# Editing a minibinder against a YbaK/EbsC family protein

The target was a YbaK/EbsC family protein from Eubacteriales.

Target sequence: MYEQEKRAREYLEKLGLADRIIDFHNTDITIESTSLATGIEPDRICKGLAFKGKGGTGIVVIASGNSQVSNRKFQNVMGIRPSMISAENVEDIVGHKAGTINPFCLNETARLYLDTSILKHKGKTVFPGIGGEDSVVELTIEELEKITDPVCWVSVTK

Starting binder: DYSDLEELLARQLELGQRLFGDPEAAFDFARAVRHYSREHGISLEEAMRGPNLEEIVERVRAARAQ

Modelled complex:
């Protein structure tokens, strides 16, 4: 188990939410393979995207698994063009290994945003990753916002 | 309630930019509005009115002075 996943599990346990963690066997680290392994609709699985911010910082966006970044919306909202953090740099900036970007326990050099693409699941639950290959956590939108305390909600996907 | 969040978000960010003149401060303002709303059990819209808004502005200014 990665140290980042241990930290996320400890955080969720401290909040009394450890029973919301879903463990599974994943054949790949993709939205599709996670959906197949869990039966969760891809749209309700959250993905994490890490972009370069100003001054060597990171911008982390949590969005619906079926969404795609809109370069225009991202530039209008963030004031810069979207540029992904390289796999070799993302762990130092965000605190997460490439392919496992999630909303929990980010380094102070990264800022967390929730994308409005996940709001279509108001009244249901969503399933962000927790920093591993074989686990997600089931949360309401309200729970996700409260426990991750994002900088802001943004609309940067299509 | 997240109804009309995109419109409310746009108003928050516009107000924050007008008050602070800095895009990052506008995001910090939006976060402070959300924290205040949760602390007081009031809507985001109510948090942005009158004395509530004044208190939130002071919090953002104090945090930025460090």
């Amino acid at each position: 188990m990665y140290e980042q996943e241990k930290r996320a599990r400890e955080y969720l346990e401290k909040l009394g939410l450890a029973d919301r963690i879903i463990d599974f066997h994943n054949t790949d680290i993709t939205i599709e393979s996670t959906s197949l392994a869990t039966g969760i609709e891809p749209d309700r699985i959250c993905k994490g995207l890490a972009f370069k911010g100003k001054g060597g910082t990171g911008i982390v966006v949590i969005a619906s698994g079926n969404s795609q970044v809109s370069n225009r919306k991202f530039q209008n909202v963030m004031g810069i063009r979207p540029s992904m953090i390289s796999a070799e740099n993302v762990e130092d900036i965000v605190g997460h290994k490439a392919g496992t970007i999630n909303p929990f326990c980010l380094n102070e050099t990264a800022r967390l945003y929730l994308d409005t693409s996940i709001l279509k699941h108001k009244g249901k639950t969503v399933f962000p990753g927790i920093g591993g290959e074989d686990s997600v956590v089931e949360l309401t939108i309200e729970e996700l916002e409260k426990i991750t305390d994002p900088v802001c909600w943004v609309s940067v996907t299509k | 309630d997240y109804s009309d969040l995109e419109e409310l978000l746009a108003r928050q960010l516009e107000l924050g930019q007008r008050l602070f003149g800095d895009p990052e401060a506008a995001f910090d303002f939006a976060r402070a509005v959300r924290h205040y709303s949760r602390e007081h059990g009031i809507s985001l819209e109510e948090a942005m009115r009158g004395p509530n808004l004044e208190e939130i502005v002071e919090r953002v200014r104090a945090a930025r002075a460090q």

Every effect described here rests on a computed assessment of a predicted structure, and nothing was measured.

## 1. L5H

Leu5, in the binder's first helix, lay against target Leu119. With L5H, predicted binding was essentially unchanged, and the starting design remained the parent. Histidine still touched Leu119 and added a hydrogen bond to target Lys122. The new bond may only have offset the loss of a more hydrophobic side chain.

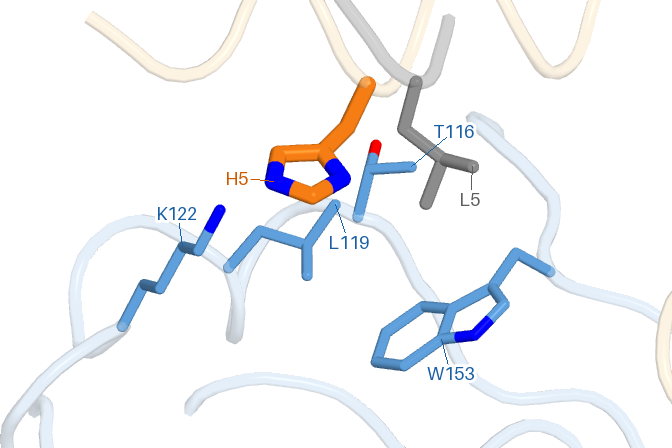
L5H near target Leu119 and Lys122, with the old side chain gray, the new one orange and target residues blue. These views use one predicted model apiece and draw its polar contacts as dashes; some don't hold up in repeat predictions, and the text doesn't count them.

## 2. F27Q

Phe27, in the binder's second helix, packed against target Val77, Met78, Tyr113, Val151 and Cys152. The F27Q variant was expected to be a stronger binder and became the parent. Glutamine kept contact with Tyr113 and Cys152 while hydrogen-bonding to target Arg111, Tyr113 and the Val77 backbone. An amide can both donate and accept hydrogen bonds, so it probably satisfied polar groups that the phenyl ring could not.

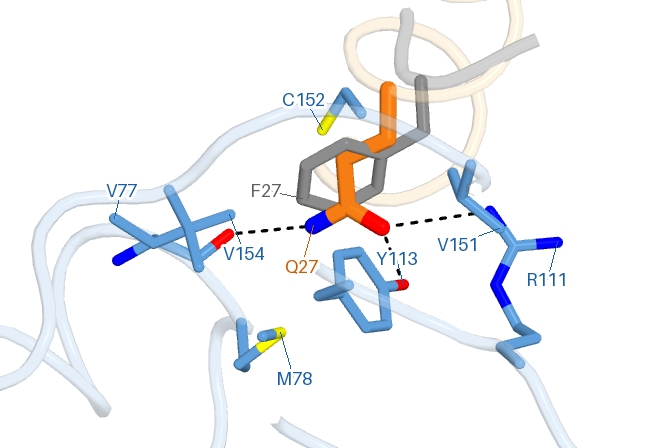
F27Q among target Val77, Met78, Arg111, Tyr113 and Cys152.

## 3. Q27I

Q27I put a branched hydrocarbon in place of the binder's amide linking target Val77, Arg111 and Tyr113. Predicted binding was reduced, and the parent was kept. Isoleucine touched only Tyr113, and binder Arg31 lost its bonds to target Asp149. The first helix gained some packing, apparently too little to replace the polar contacts.

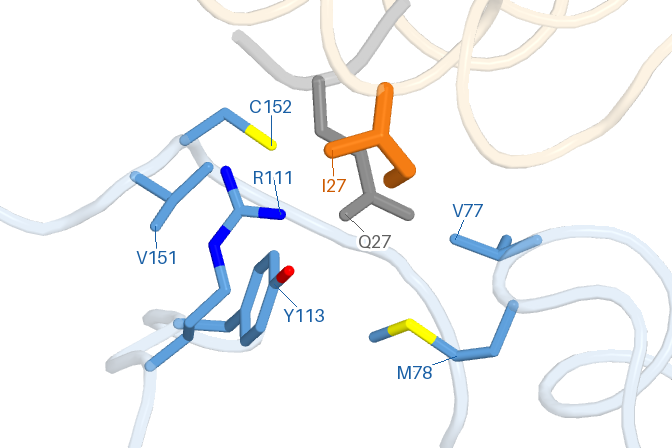
Q27I with target Val77, Arg111 and Tyr113.

## 4. E24D

Binder Glu24, early in the second helix, rested against target Arg111. Shortening it by E24D was predicted to be tolerated, with no gain to carry forward. Aspartate formed a salt bridge with target Lys54 instead, while binder Glu6 lost a hydrogen bond to target Ser155. These changes may have roughly canceled.

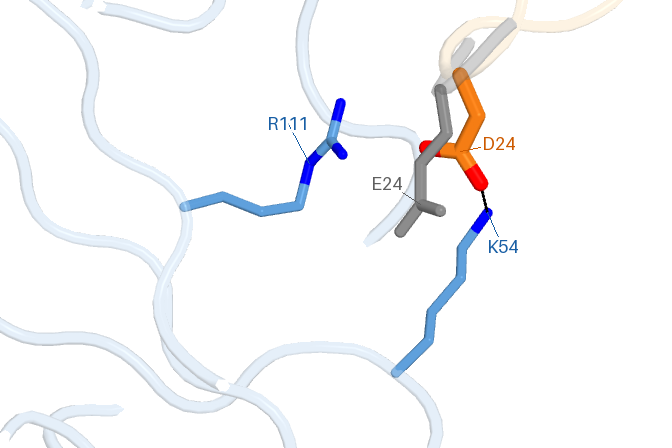
E24D beside target Lys54 and Arg111.

## 5. D28P

Asp28, in the binder's second helix, formed a salt bridge with target Arg111. D28P was predicted to be severely damaging and was dropped. The variant could not be placed reliably on the target. Proline removes the charge and also lacks the backbone NH that a helix needs, so either loss could have been responsible.

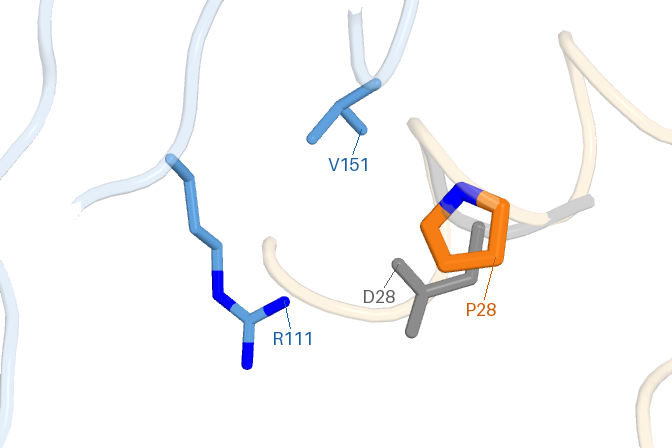
D28P near target Arg111 and Val151.

## 6. E24N

E24N exchanged the binder's glutamate lying against target Arg111 for a neutral amide. Predicted binding stayed about level, and the parent stood. Asparagine still touched Arg111, and its backbone formed a hydrogen bond to that residue. Together with E24D, this suggested that position 24 required neither a long side chain nor a negative charge.

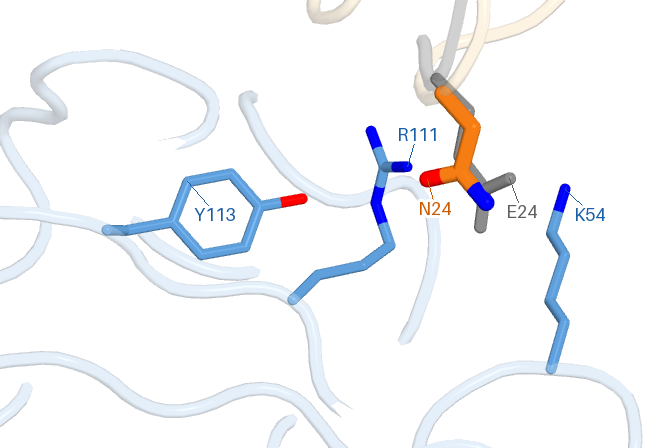
E24N with target Lys54, Arg111 and Tyr113.

## 7. Q27Y

Binder Gln27 bonded to target Val77, Arg111 and Tyr113, and Q27Y replaced it with a ring bearing a hydroxyl. The edit was computed to be highly unfavorable and was discarded. Tyrosine kept the bond to the Val77 backbone and packed against target Val77, Tyr113, Val151 and Cys152, but the bonds to Arg111 and Tyr113 disappeared. Broader packing seemed a poor substitute for the complete polar network.

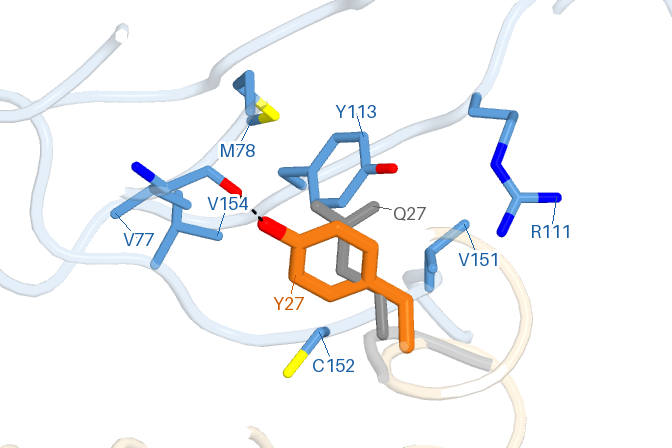
Q27Y among target Val77, Arg111, Tyr113, Val151 and Cys152.

## 8. R34F

Arg34, in the binder's second helix, packed against target Glu145 and Pro150. It also gripped a target loop through a salt bridge to Asp149 and hydrogen bonds to the Pro150 and Val151 backbone. R34F was expected to give a much weaker binder and was not kept. Phenylalanine touched target Glu145, Pro150, Cys152 and Trp153 but made no polar bonds, and binder Gln27 lost its bond to target Arg111. The loop's carboxylate and backbone carbonyls probably needed a charged hydrogen-bond donor.

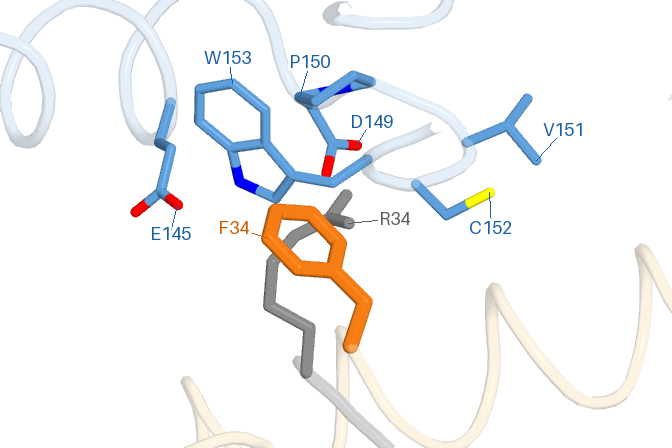
R34F beside target Glu145 and the loop from Asp149 to Trp153.

## 9. R31L

One helical turn earlier, binder Arg31 bonded to both the side chain and backbone of target Asp149 and lay against Val151. With R31L, predicted binding was sharply reduced, so the parent was retained. No dependable binding arrangement emerged. Leucine suits a helix well, which points to the lost charge and hydrogen bonds as the likelier cause.

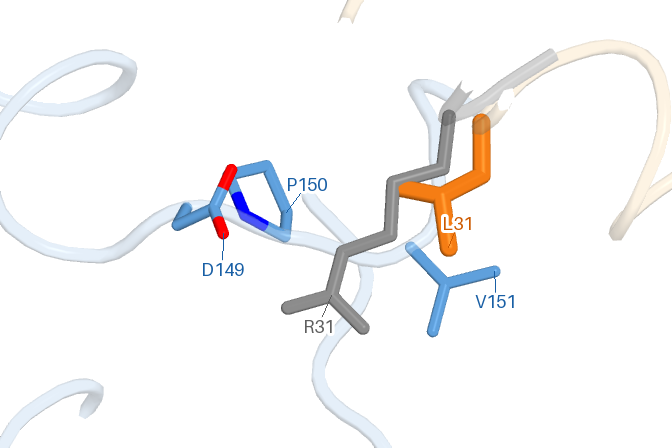
R31L with target Asp149, Pro150 and Val151.

## 10. L13T

Leu13, in the binder's first helix, only grazed target Cys152 and Trp153. L13T was predicted to be damaging and was set aside. Threonine made no consistent target contact, and hydrogen bonds from binder Glu6 to target Ser155 and binder Gln27 to target Arg111 were lost. The effect may have been indirect, since threonine favors helices less than leucine and could have disturbed the binder's own packing.

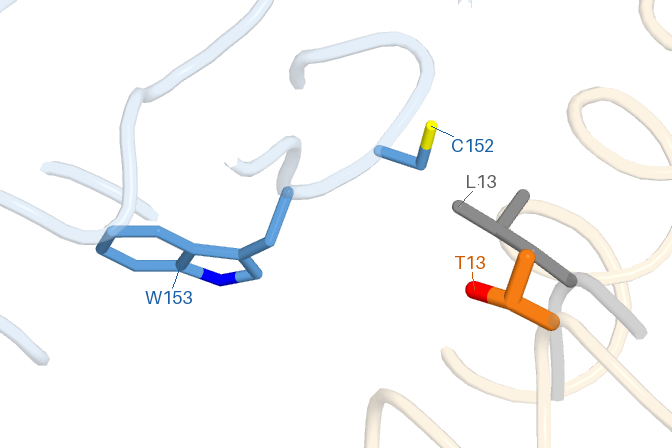
L13T near target Cys152 and Trp153.

## 11. R34K

R34K kept the positive charge of the binder arginine that engaged target Glu145, Asp149, Pro150 and Val151. The variant was expected to be a far weaker binder, and the parent stayed. Lysine preserved the Asp149 salt bridge and the Pro150 backbone bond, but lost the Val151 bond and the packing. Binder Gln27 again lost its bond to target Arg111. Charge alone appeared insufficient: arginine's broad, flat guanidinium group can reach several acceptors at once.

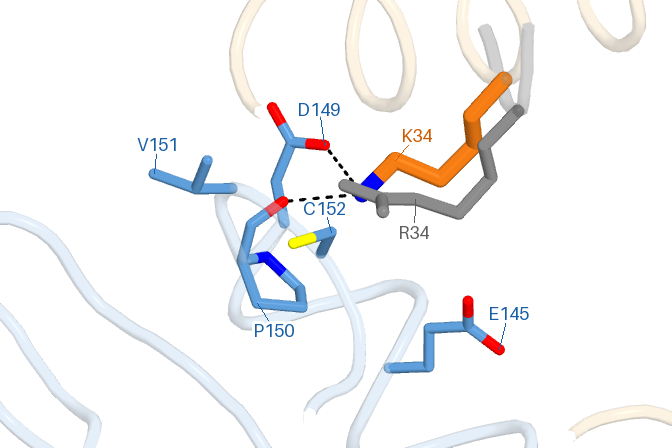
R34K with target Glu145, Asp149, Pro150 and Val151.

## 12. R34Y

R34Y placed a phenol where binder Arg34 had bonded to target Asp149 and the Pro150 and Val151 backbone. The edit was computed to be unfavorable and was not adopted. Tyrosine hydrogen-bonded to target Glu145 and packed along Pro150 through Trp153, but the binder shifted and its Gln27 lost several contacts. The Glu145 bond may have made this loss milder than phenylalanine's, though none of the replacements reproduced arginine's hold on the loop.

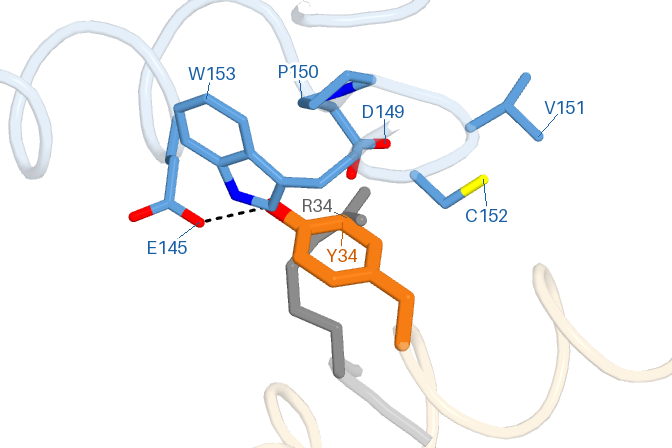
R34Y beside target Glu145 and the loop from Asp149 to Trp153.

## 13. Q27P

Q27P introduced proline at the binder's link to target Val77, Arg111 and Tyr113. Predicted binding fell steeply, and the edit was dropped. Proline merely brushed target Arg111, Tyr113, Val151 and Cys152. A new salt bridge from binder Glu24 to target Lys54 apparently could not make up for the missing hydrogen bonds, and proline may also have strained the helix.

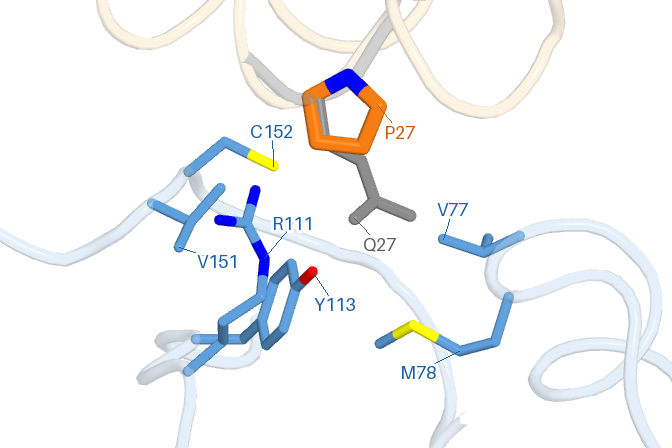
Q27P among target Val77, Arg111, Tyr113, Val151 and Cys152.

## 14. P23H

Pro23, at the start of the binder's second helix, touched target Met78. P23H was predicted to be advantageous, and this variant became the parent. Histidine hydrogen-bonded to the backbone of target Asn76 and packed against Val77, Met78 and Gly79, where a target helix gives way to a loop. Helix ends often expose free carbonyls, which probably suited a larger ring able to donate a hydrogen bond.

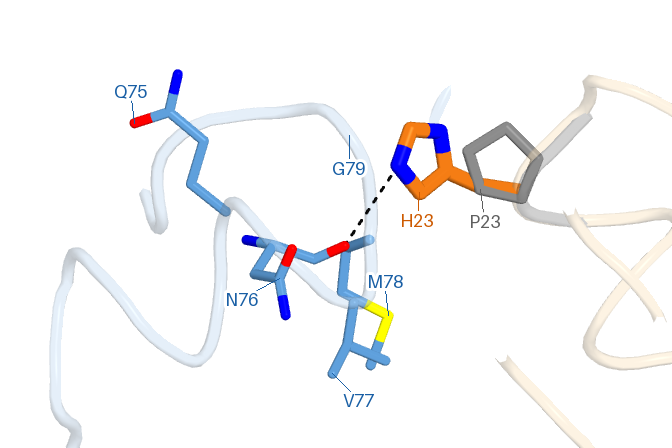
P23H beside target Gln75 through Gly79.

## 15. L9Y

Leu9, in the binder's first helix, packed against target Trp153. L9Y improved predicted binding and joined F27Q and P23H in the parent. Tyrosine kept the Trp153 contact and also reached target Leu119. Its larger ring likely covered more of this hydrophobic patch; no hydrogen bond to the target appeared.

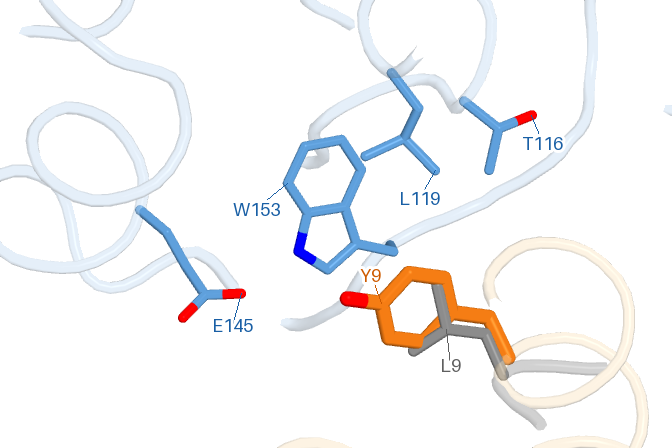
L9Y with target Thr116, Leu119, Glu145 and Trp153.

## 16. Q27E

Q27E gave a negative charge, with little change of shape, to the binder side chain joining target Val77, Arg111 and Tyr113. The variant was expected to be a weaker binder, so glutamine stayed. Glutamate formed a salt bridge with Arg111 and kept the Tyr113 bond, but lost the bond to the Val77 backbone. Binder His23 also lost its contacts with target Asn76, Val77 and Met78. A carboxylate cannot donate to a backbone carbonyl, which probably loosened this side of the interface.

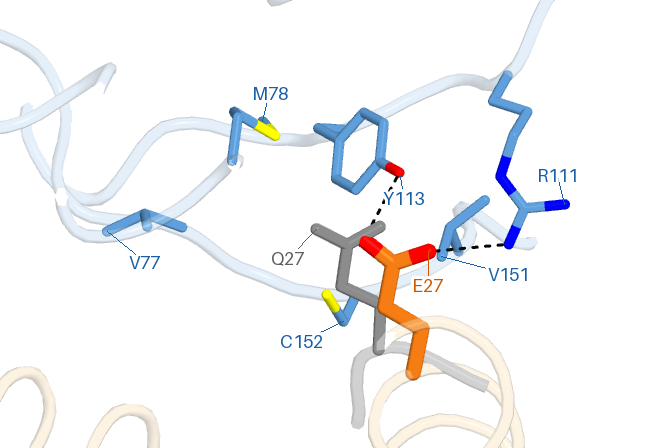
Q27E with target Val77, Met78, Arg111 and Tyr113.

## 17. Q27F

Q27F restored the binder's original phenylalanine in place of the glutamine bonded to target Val77, Arg111 and Tyr113. The reversal was computed to be unfavorable and was not kept. The ring recovered its earlier packing but made no hydrogen bonds, and binder His23 lost contact with target Val77. Glutamine's advantage thus persisted alongside His23 and Tyr9, plausibly because it alone, of the residues tried, bonded to all three partners.

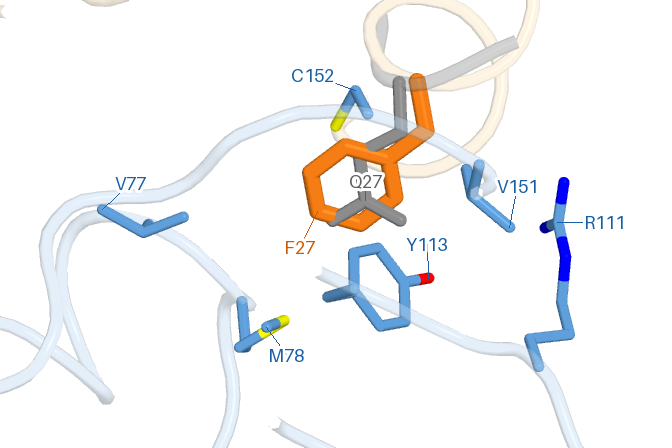
Q27F among target Val77, Met78, Tyr113, Val151 and Cys152.

## What the predictions favored

The best design carried L9Y, P23H and F27Q and was expected to be a much stronger binder than the starting design, with a confidently modelled interface.

Final binder: DYSDLEELYARQLELGQRLFGDHEAAQDFARAVRHYSREHGISLEEAMRGPNLEEIVERVRAARAQ

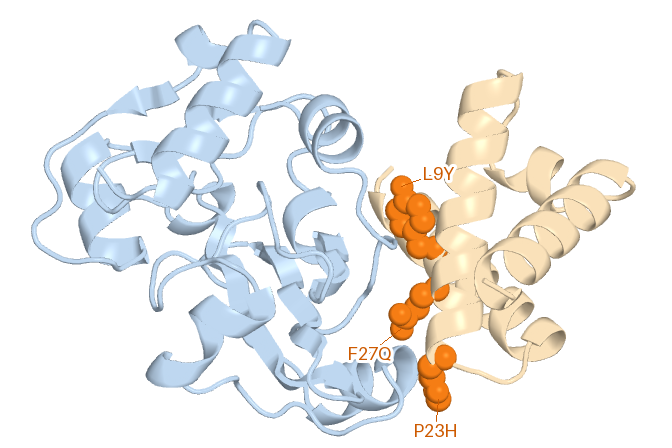
The final complex, with the target pale blue, the binder pale orange and the side chains changed from the start as orange spheres.

The predictions favored a polar network along the binder's second helix. Position 27 did best with glutamine, a neutral donor and acceptor joining target Val77, Arg111 and Tyr113. Binder Arg31 and Arg34 held target Asp149 and the neighboring loop backbone, while binder Asp28 paired with target Arg111. Binder His35 and Arg38 added bonds to target Asp149 and Glu145, respectively, but were never varied.

Around that network, the predictions favored histidine at binder position 23, against the end of the target helix, and tyrosine at position 9, spanning target Leu119 and Trp153. Positions 5 and 24 tolerated the few edits tried. The changes to avoid were proline at 27 or 28, hydrophobic, aromatic or acidic residues at 27, threonine for Leu13, and loss of the arginine at 31 or 34, where even lysine at 34 was predicted to be a poor substitute.